The target is a bacterial GIY-YIG nuclease family protein: MYYVYILQSKKNQSLYIGYTTDIEKRLTEHNSGKSQATRPFRPYELIYYEAFVNMKDAKSREEYLKSGWGRRTINKMLKNYFL

The starting binder is a 126-residue nanobody: QVQLVESGGGLVQAGGSLRLSCAVSGRIPSNYVIGWFRQAPGKEREFVAGISWSTGYTYVADSAKGRFTISRDNAKNSVYLQMDSLKPEDTALYYCAALDNVITDSGKPDFIPEYWGQGTQVTVSS

In silico complex, binder last:
């Protein structure tokens, strides 16, 4: 399975959108400081993920969610969480 | 619906100070930043400063660092931009905006504005 996931920083509430084949391992890597992008704003919490059978579909979804339209989609589908 | 109303603009001498206010109405998502952008004639809007709505974490652009301070008054649902040591190049229309907050792979915030105010003019004379 190929996953597209969303993390939220407990430090500044910023979101990080990523792709992985192993969510638990990747979250541990982020929170242990292995990713330059997320290191300053640790710790992170997993708030959403999607699973795909096809890697190209997962990669396309990651690109979409990072776009302006995709970020509006995130705010709609998680509206109650962000309240 | 989110509404943003700016105030506090005006004419000021170089070296002077102004305080801009942004009155926020409606529900702001917890992951959002309230920020200030400015647009000088013939230029694109540029980010000036922002503050996390829920945590108070602040962001300040390099051009404003050390001179501008952003703050939030939770009781008044307002965001303030204190502008000190003003320069003629700070002359612009200043906009309040509500922004989602996503960290890019470079580790820098990538703010996408969703709601805009009408703007307030700041003019700094030499």
């Amino acid at each position: 399975m190929y996953y597209v996931y969303i993390l939220q920083s407990k430090k500044n509430q910023s979101l990080y959108i990523g792709y992985t084949t192993d969510i638990e391992k990747r979250l541990t890597e982020h929170n242990s400081g292995k990713s330059q992008a997320t290191r300053p704003f640790r710790p992170y919490e997993l708030i959403y993920y999607e699973a795909f059978v096809n890697m190209k579909d997962a990669k396309s979804r990651e690109e979409y969610l990072k776009s302006g339209w995709g970020r509006r989609t995130i705010n709609k589908m998680l509206k109650n969480y962000f309240l | 619906q989110v509404q943003l109303v700016e105030s506090g603009g005006g004419l000021v001498q170089a070296g002077g100070s102004l305080r801009l206010s942004c009155a926020v109405s409606g529900r702001i998502p917890s992951n959002y930043v309230i920020g200030w952008f400015r647009q000088a004639p013939g230029k694109e809007r540029e980010f000036v400063a922002g503050i996390s709505w829920s945590t108070g974490y602040t962001y300040v652009a390099d051009s404003a660092k050390g001179r501008f301070t952003i703050s939030r008054d939770n009781a008044k649902n307002s965001v303030y931009l204190q502008m000190d040591s003003l320069k003629p190049e700070d002359t612009a229309l200043y906009y309040c905006a509500a922004l989602d907050n996503v960290i890019t792979d470079s580790g820098k915030p990538d703010f996408i504005p969703e709601y805009w105010g009408q703007g307030t003019q700041v003019t700094v004379s030499s």

The site spans the target's strand residues S14, L15 and Y16, the nearby loop residue N12, and helical residues including K66, R71, N75 and F82. The nanobody's CDR3 loop pairs with the L15 backbone and sets aspartates against K66 and R71. CDR1 meets N75 and F82, while CDR2 lies over N12 and Q13. Numbering runs sequentially along each chain, without an antibody scheme.

All structures and binding effects here are computed, not measured, and may be mistaken. Each variant is compared with the parent sequence, the best design so far.

## Leucine at 100

The binder's D100 forms a salt bridge with the target's R71. What happens with D100L?

The variant scores below the parent. Leucine touches the target's L15, R71 and I74, but the salt bridge goes, as do hydrogen bonds from CDR1 to F82 and N75. The added nonpolar contact apparently cannot repay those losses.

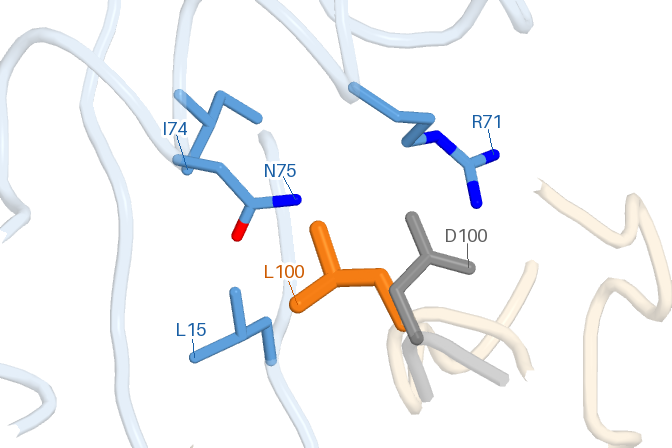
D100L beside L15, R71, I74 and N75, with the old side chain gray, the new one orange and target residues blue. Here and below, any dashes link polar atoms that lie close in one sampled model; the discussion ignores those that don't recur across predictions.

## Asparagine at 100

How does D100N fare, keeping the shape of the aspartate that pairs with R71 but removing its charge?

It is less likely to bind, by the model. Asparagine still touches R71 and hydrogen-bonds to the target's N75, but makes no salt bridge. With size nearly unchanged, the missing charge is the likely cause.

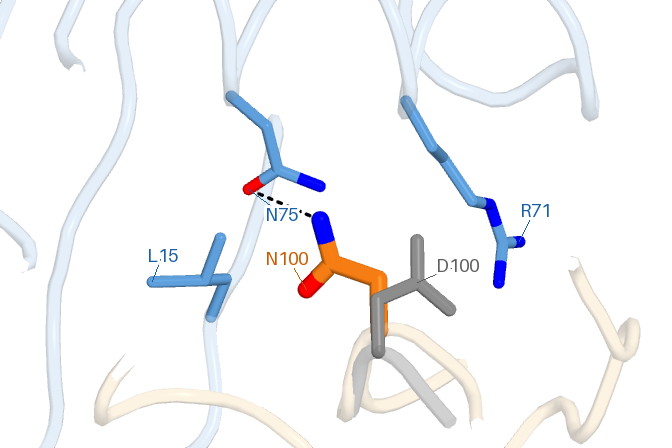
D100N with the target's L15, R71 and N75.

## Positions 54 and 107

The binder's S54 only grazes the target's Q13, and G107 is similarly peripheral to A37 and F41. What does S54T+G107E do?

The pair is computed to be unfavorable. T54 stays marginal, while E107 hydrogen-bonds to the target's Q36. Other CDR3 contacts appear, but the binder's S30 and N31 each lose a hydrogen bond. Replacing glycine may strain the loop, though neither mutation is tested alone.

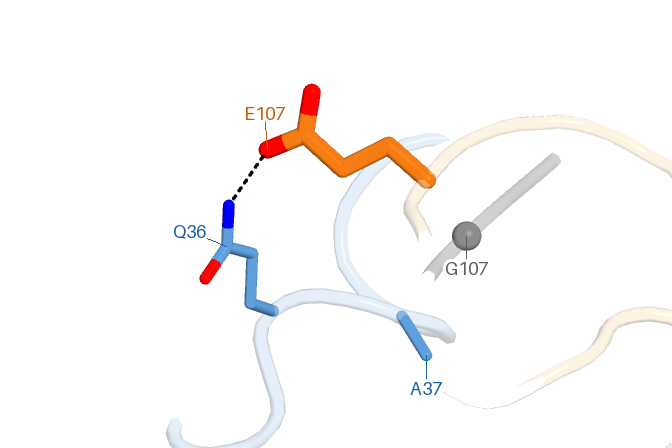
G107E near the target's Q36 and A37.

## Tryptophans at 55 and 100

The binder's T55 rests against N12 and Q13, and D100 pairs with R71. What comes of T55W+D100W?

This variant is a far poorer predicted binder. W55 keeps only Q13, and W100 trades the salt bridge for contact with L15, R71 and I74. The binder's N31 and Y32 also lose interactions with N75. Lost charge and crowding are plausible causes, with either tryptophan potentially contributing.

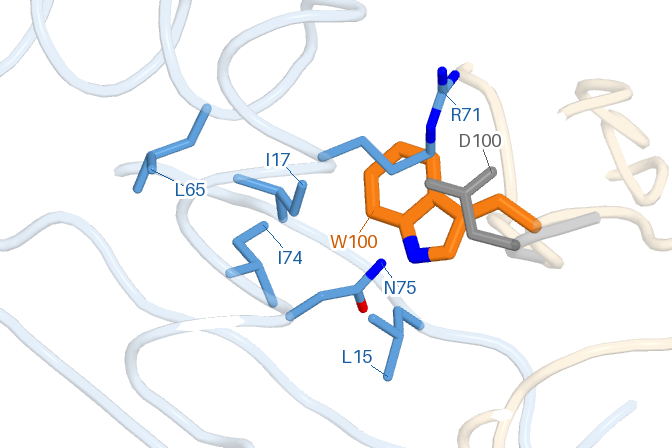
D100W among the target's L15, I17, L65, R71, I74 and N75.

## Positions 31 and 110

The binder's N31 hydrogen-bonds to N75 and touches F82, while D110 holds R71 through a salt bridge and a backbone hydrogen bond. How does N31Q+D110W compare?

It is inferior by the score. Q31 preserves the bond to N75 and reaches L15. W110 lies against K66 and R71 and keeps the backbone bond, but cannot form the salt bridge. That loss is a reasonable suspect, although the two mutations are not separated.

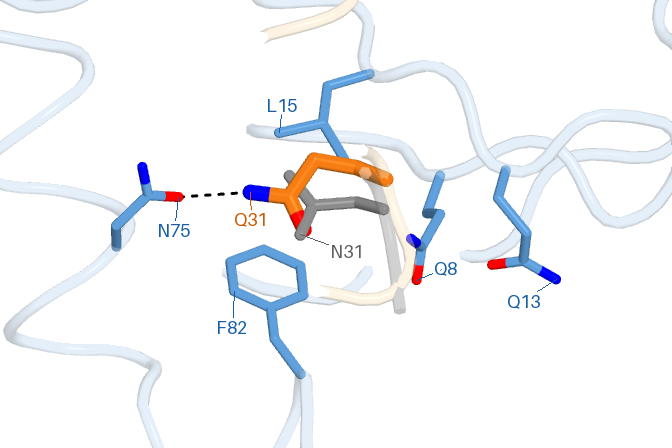
N31Q with the target's Q8, Q13, L15, N75 and F82.

## Positions 29 and 102

The binder's P29 makes only glancing contact with F82, and V102 sits against L15 and R71. What is the effect of P29F+V102L?

The variant is a better predicted binder and becomes the parent sequence. F29 spreads across the target's N75, K79, F82 and L83, while L102 adds Y16, I17 and K66 to valine's contacts. Both probably bury more nonpolar surface without giving up a salt bridge, but the credit belongs to the pair.

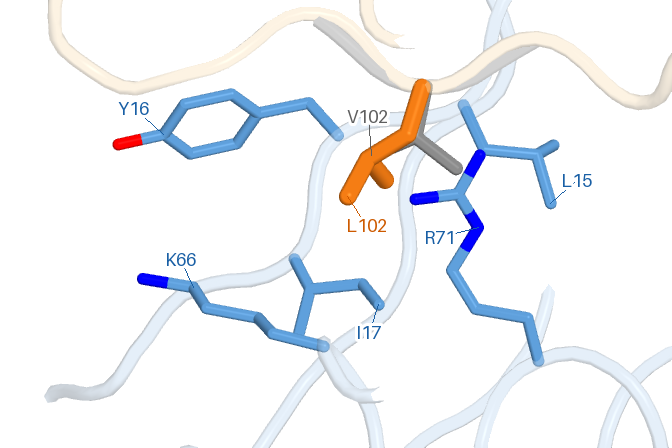
V102L against the target's L15, Y16, I17, K66 and R71.

## Isoleucine at 31

In this parent, the binder's N31 touches L15 and F82 and hydrogen-bonds to N75. What does N31I change?

The score falls below the parent's. Isoleucine keeps both nonpolar neighbors but cannot hydrogen-bond through its side chain, and the binder's Y32 loses its bond to N75 too. The target's amide seems to need polar partners.

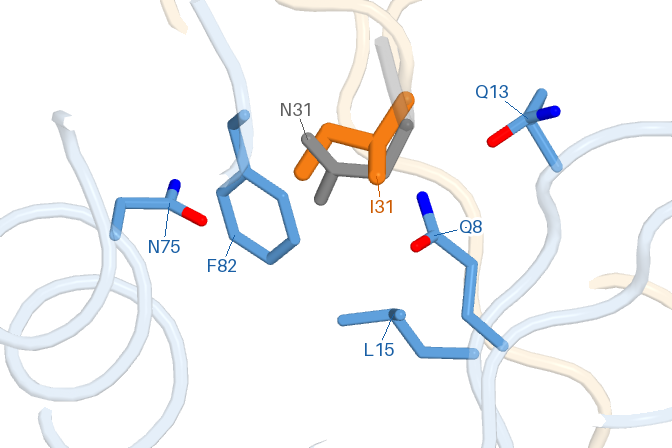
N31I near the target's Q8, Q13, L15, N75 and F82.

## Valine at 55

The binder's T55 now contacts K11, N12 and Q13 and hydrogen-bonds to the K11 backbone. How does T55V, which replaces its hydroxyl with a methyl, turn out?

It is more likely to bind, by the model, and is carried forward. Valine keeps N12 and Q13 but lets go of K11, while the binder's S30 regains a bond to F82. The contacts do not clearly explain the gain; perhaps a methyl costs less to strip of water.

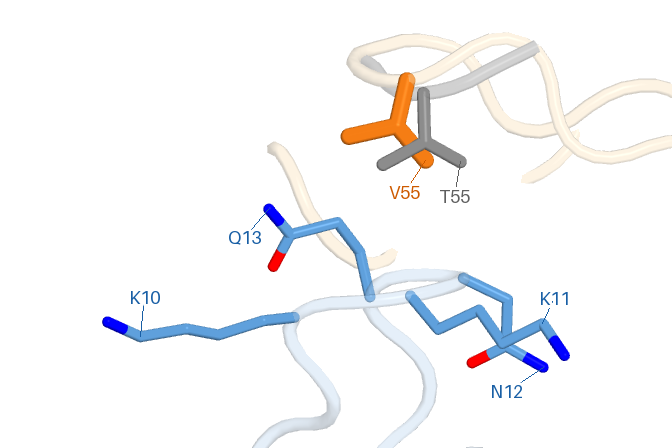
T55V beside the target's K10, K11, N12 and Q13.

## Glutamate at 112

The binder's I112 leans on R71. What happens when I112E puts a negative charge there?

The score is essentially unchanged, so the parent stays. Glutamate touches R71 without forming a salt bridge. Mere proximity to an arginine seems to earn little.

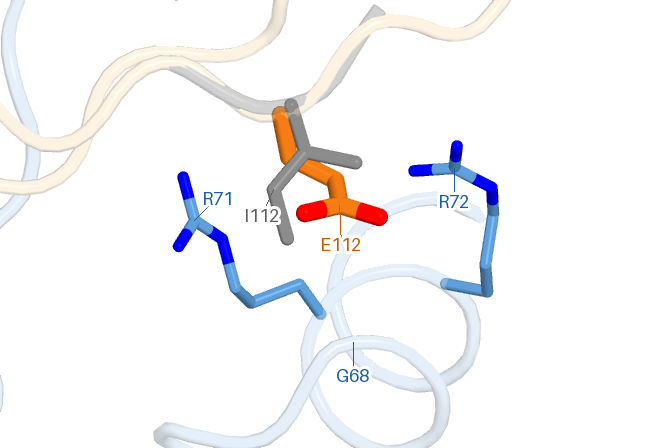
I112E near the target's G68, R71 and R72.

## Positions 101 and 112

The binder's N101 touches S14 and pairs backbone to backbone with L15, while I112 contacts R71. What about N101V+I112E?

This combination is superior by the score and becomes the parent sequence. V101 keeps asparagine's contacts, E112 adds G68, and the binder's D100 gains a hydrogen bond to N75. Since I112E alone is neutral, valine probably drives the gain. Its branched side chain favors an extended backbone, which may steady the pairing with the target's strand.

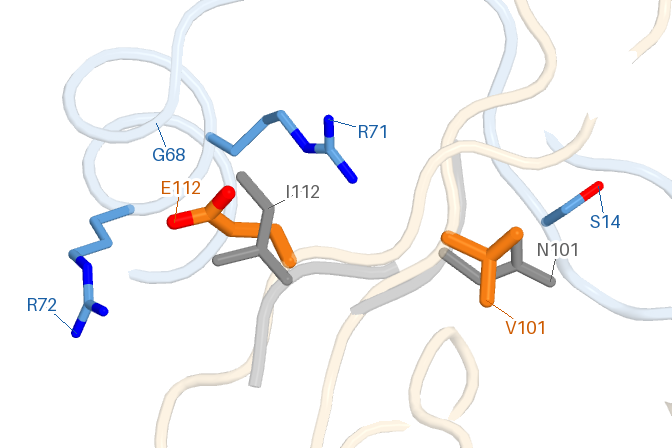
N101V+I112E with the target's S14, G68, R71 and R72.

## Positions 52 and 102

The binder's S52 lies at the fringe of N12 and Q13, and L102 nestles among L15, Y16, I17, K66 and R71. Where does S52D+L102F land?

It scores far below the parent. D52 touches Q13, and F102 reaches I74 but leaves Y16 and K66. Although the binder's E112 gains a salt bridge to R71, D100 loses its own and D110 loses its backbone bond. The ring may disrupt the arrangement around R71, though D52 could also contribute.

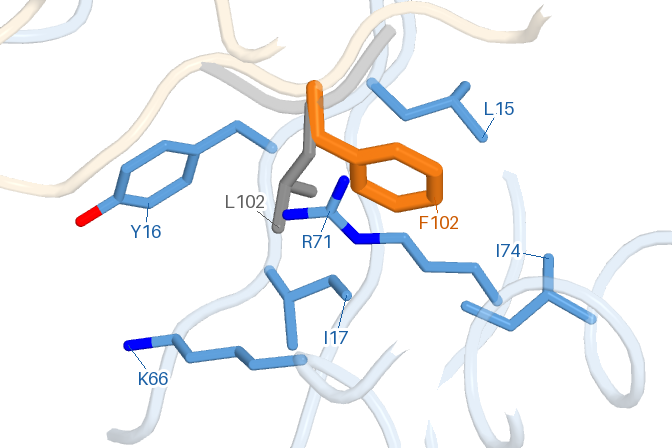
L102F among the target's L15, Y16, I17, K66, R71 and I74.

## Alanine at 54

The binder's S54 hardly reaches Q13. Does S54A make a difference?

It scores level with the parent and is not kept. Alanine is just as peripheral, suggesting that the serine hydroxyl contributes little.

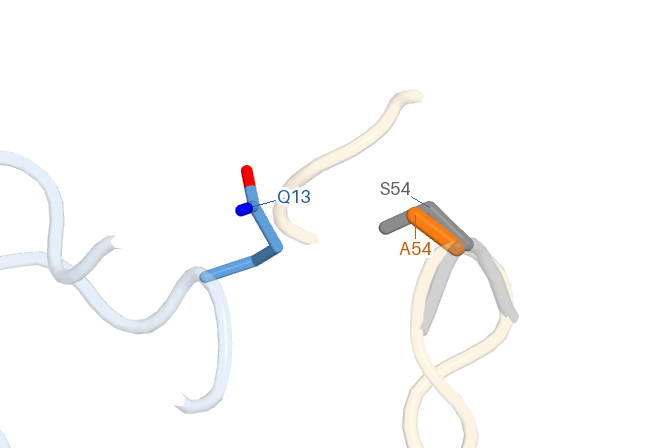
S54A next to the target's Q13.

## Isoleucine at 55

The binder's V55 rests on N12 and Q13. What does one extra carbon do in V55I?

The model finds little difference, and valine stays. Isoleucine touches the same two residues, so the added carbon apparently finds nothing useful to cover.

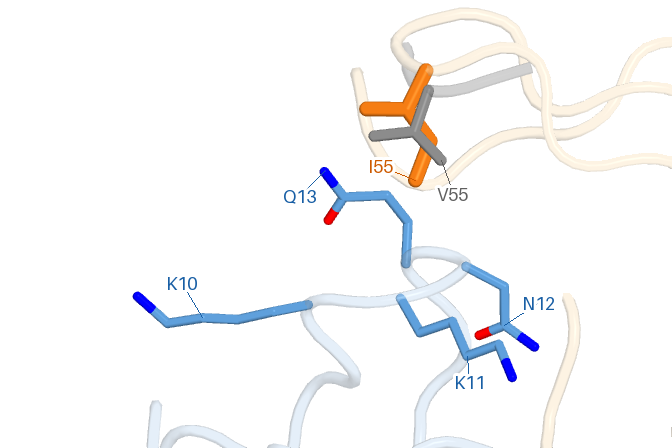
V55I beside the target's K10, K11, N12 and Q13.

## Glutamate at 100

The binder's D100 now has both its salt bridge to R71 and a hydrogen bond to N75. How does D100E, with the same charge on a longer side chain, perform?

It is computed to be strongly unfavorable. Glutamate still touches R71 and bonds to N75, yet the salt bridge disappears, along with N31's hydrogen bond to N75. The extra length probably misplaces the carboxylate, so reach appears to matter as well as charge.

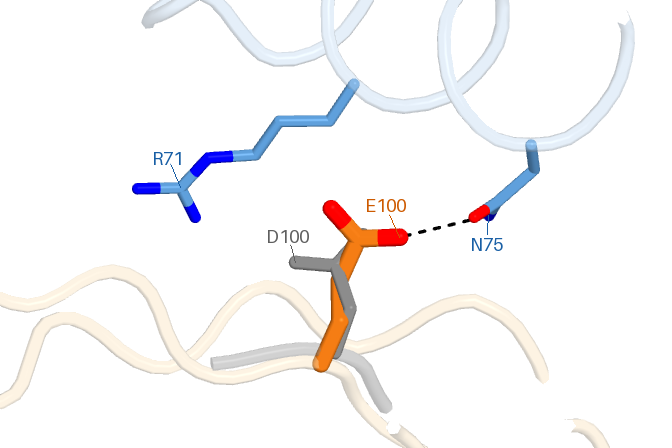
D100E with the target's R71 and N75.

## Positions 33 and 101

The binder's V33 has no consistent contact with the target, while V101 touches S14 and pairs with the L15 backbone. What follows from V33A+V101N?

The variant is a poorer predicted binder. A33 also lacks steady contact and N101 keeps valine's partners, so the contacts offer no explanation. The result fits a preference for valine at 101, but shrinking residue 33 could also loosen support for the loops.

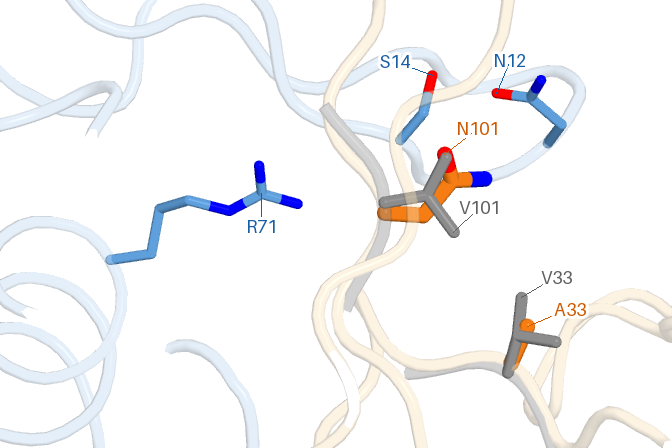
V33A+V101N with the target's N12, S14 and R71.

## Lysine at 112

The binder's E112 lies against G68 and R71. What happens when E112K reverses its charge?

The two score about the same, and the parent is retained. Lysine keeps both contacts, even with its positive charge close to the target's R72. Isoleucine, glutamate and lysine all seem acceptable here, perhaps because their tips can remain in water.

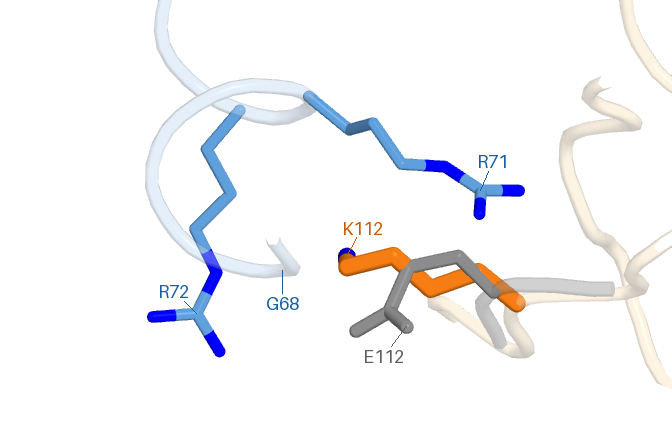
E112K near the target's G68, R71 and R72.

## What this target wants

The best design carries P29F+T55V+N101V+V102L+I112E. It scores far above the starting nanobody, and its modelled interface is a confident one.

Its sequence is: QVQLVESGGGLVQAGGSLRLSCAVSGRIFSNYVIGWFRQAPGKEREFVAGISWSVGYTYVADSAKGRFTISRDNAKNSVYLQMDSLKPEDTALYYCAALDVLITDSGKPDFEPEYWGQGTQVTVSS

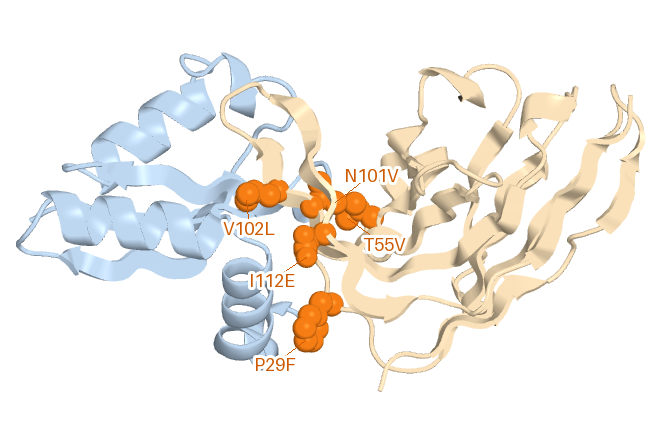
The final complex, with the target pale blue, the binder pale orange and side chains that differ from the start as orange spheres.

The predictions favor precisely placed charge around the target's R71. Aspartate at binder position 100 outscores every replacement tried, and D110, changed only within a pair, supplies a second salt bridge. D105 pairs with the target's K66 but is untested.

Along the target's strand, the favored CDR3 keeps backbone bonds from positions 101 and 103 to L15, with valine at 101. Leucine at 102 and phenylalanine at 29 are favored together, covering the L15 to I17 stretch and the F82 patch respectively. Position 31 appears to need a hydrogen-bonding side chain for the target's N75, and position 55 suits valine or isoleucine. Position 112 is tolerant, and 54 accepts serine or alanine.

The models argue against trading salt bridges for nonpolar contact, lengthening D100, or removing N75's polar partners. Large aromatics at binder positions 55, 100, 102 and 110 also call for caution, since each appears only in a double mutant with poorer predicted binding.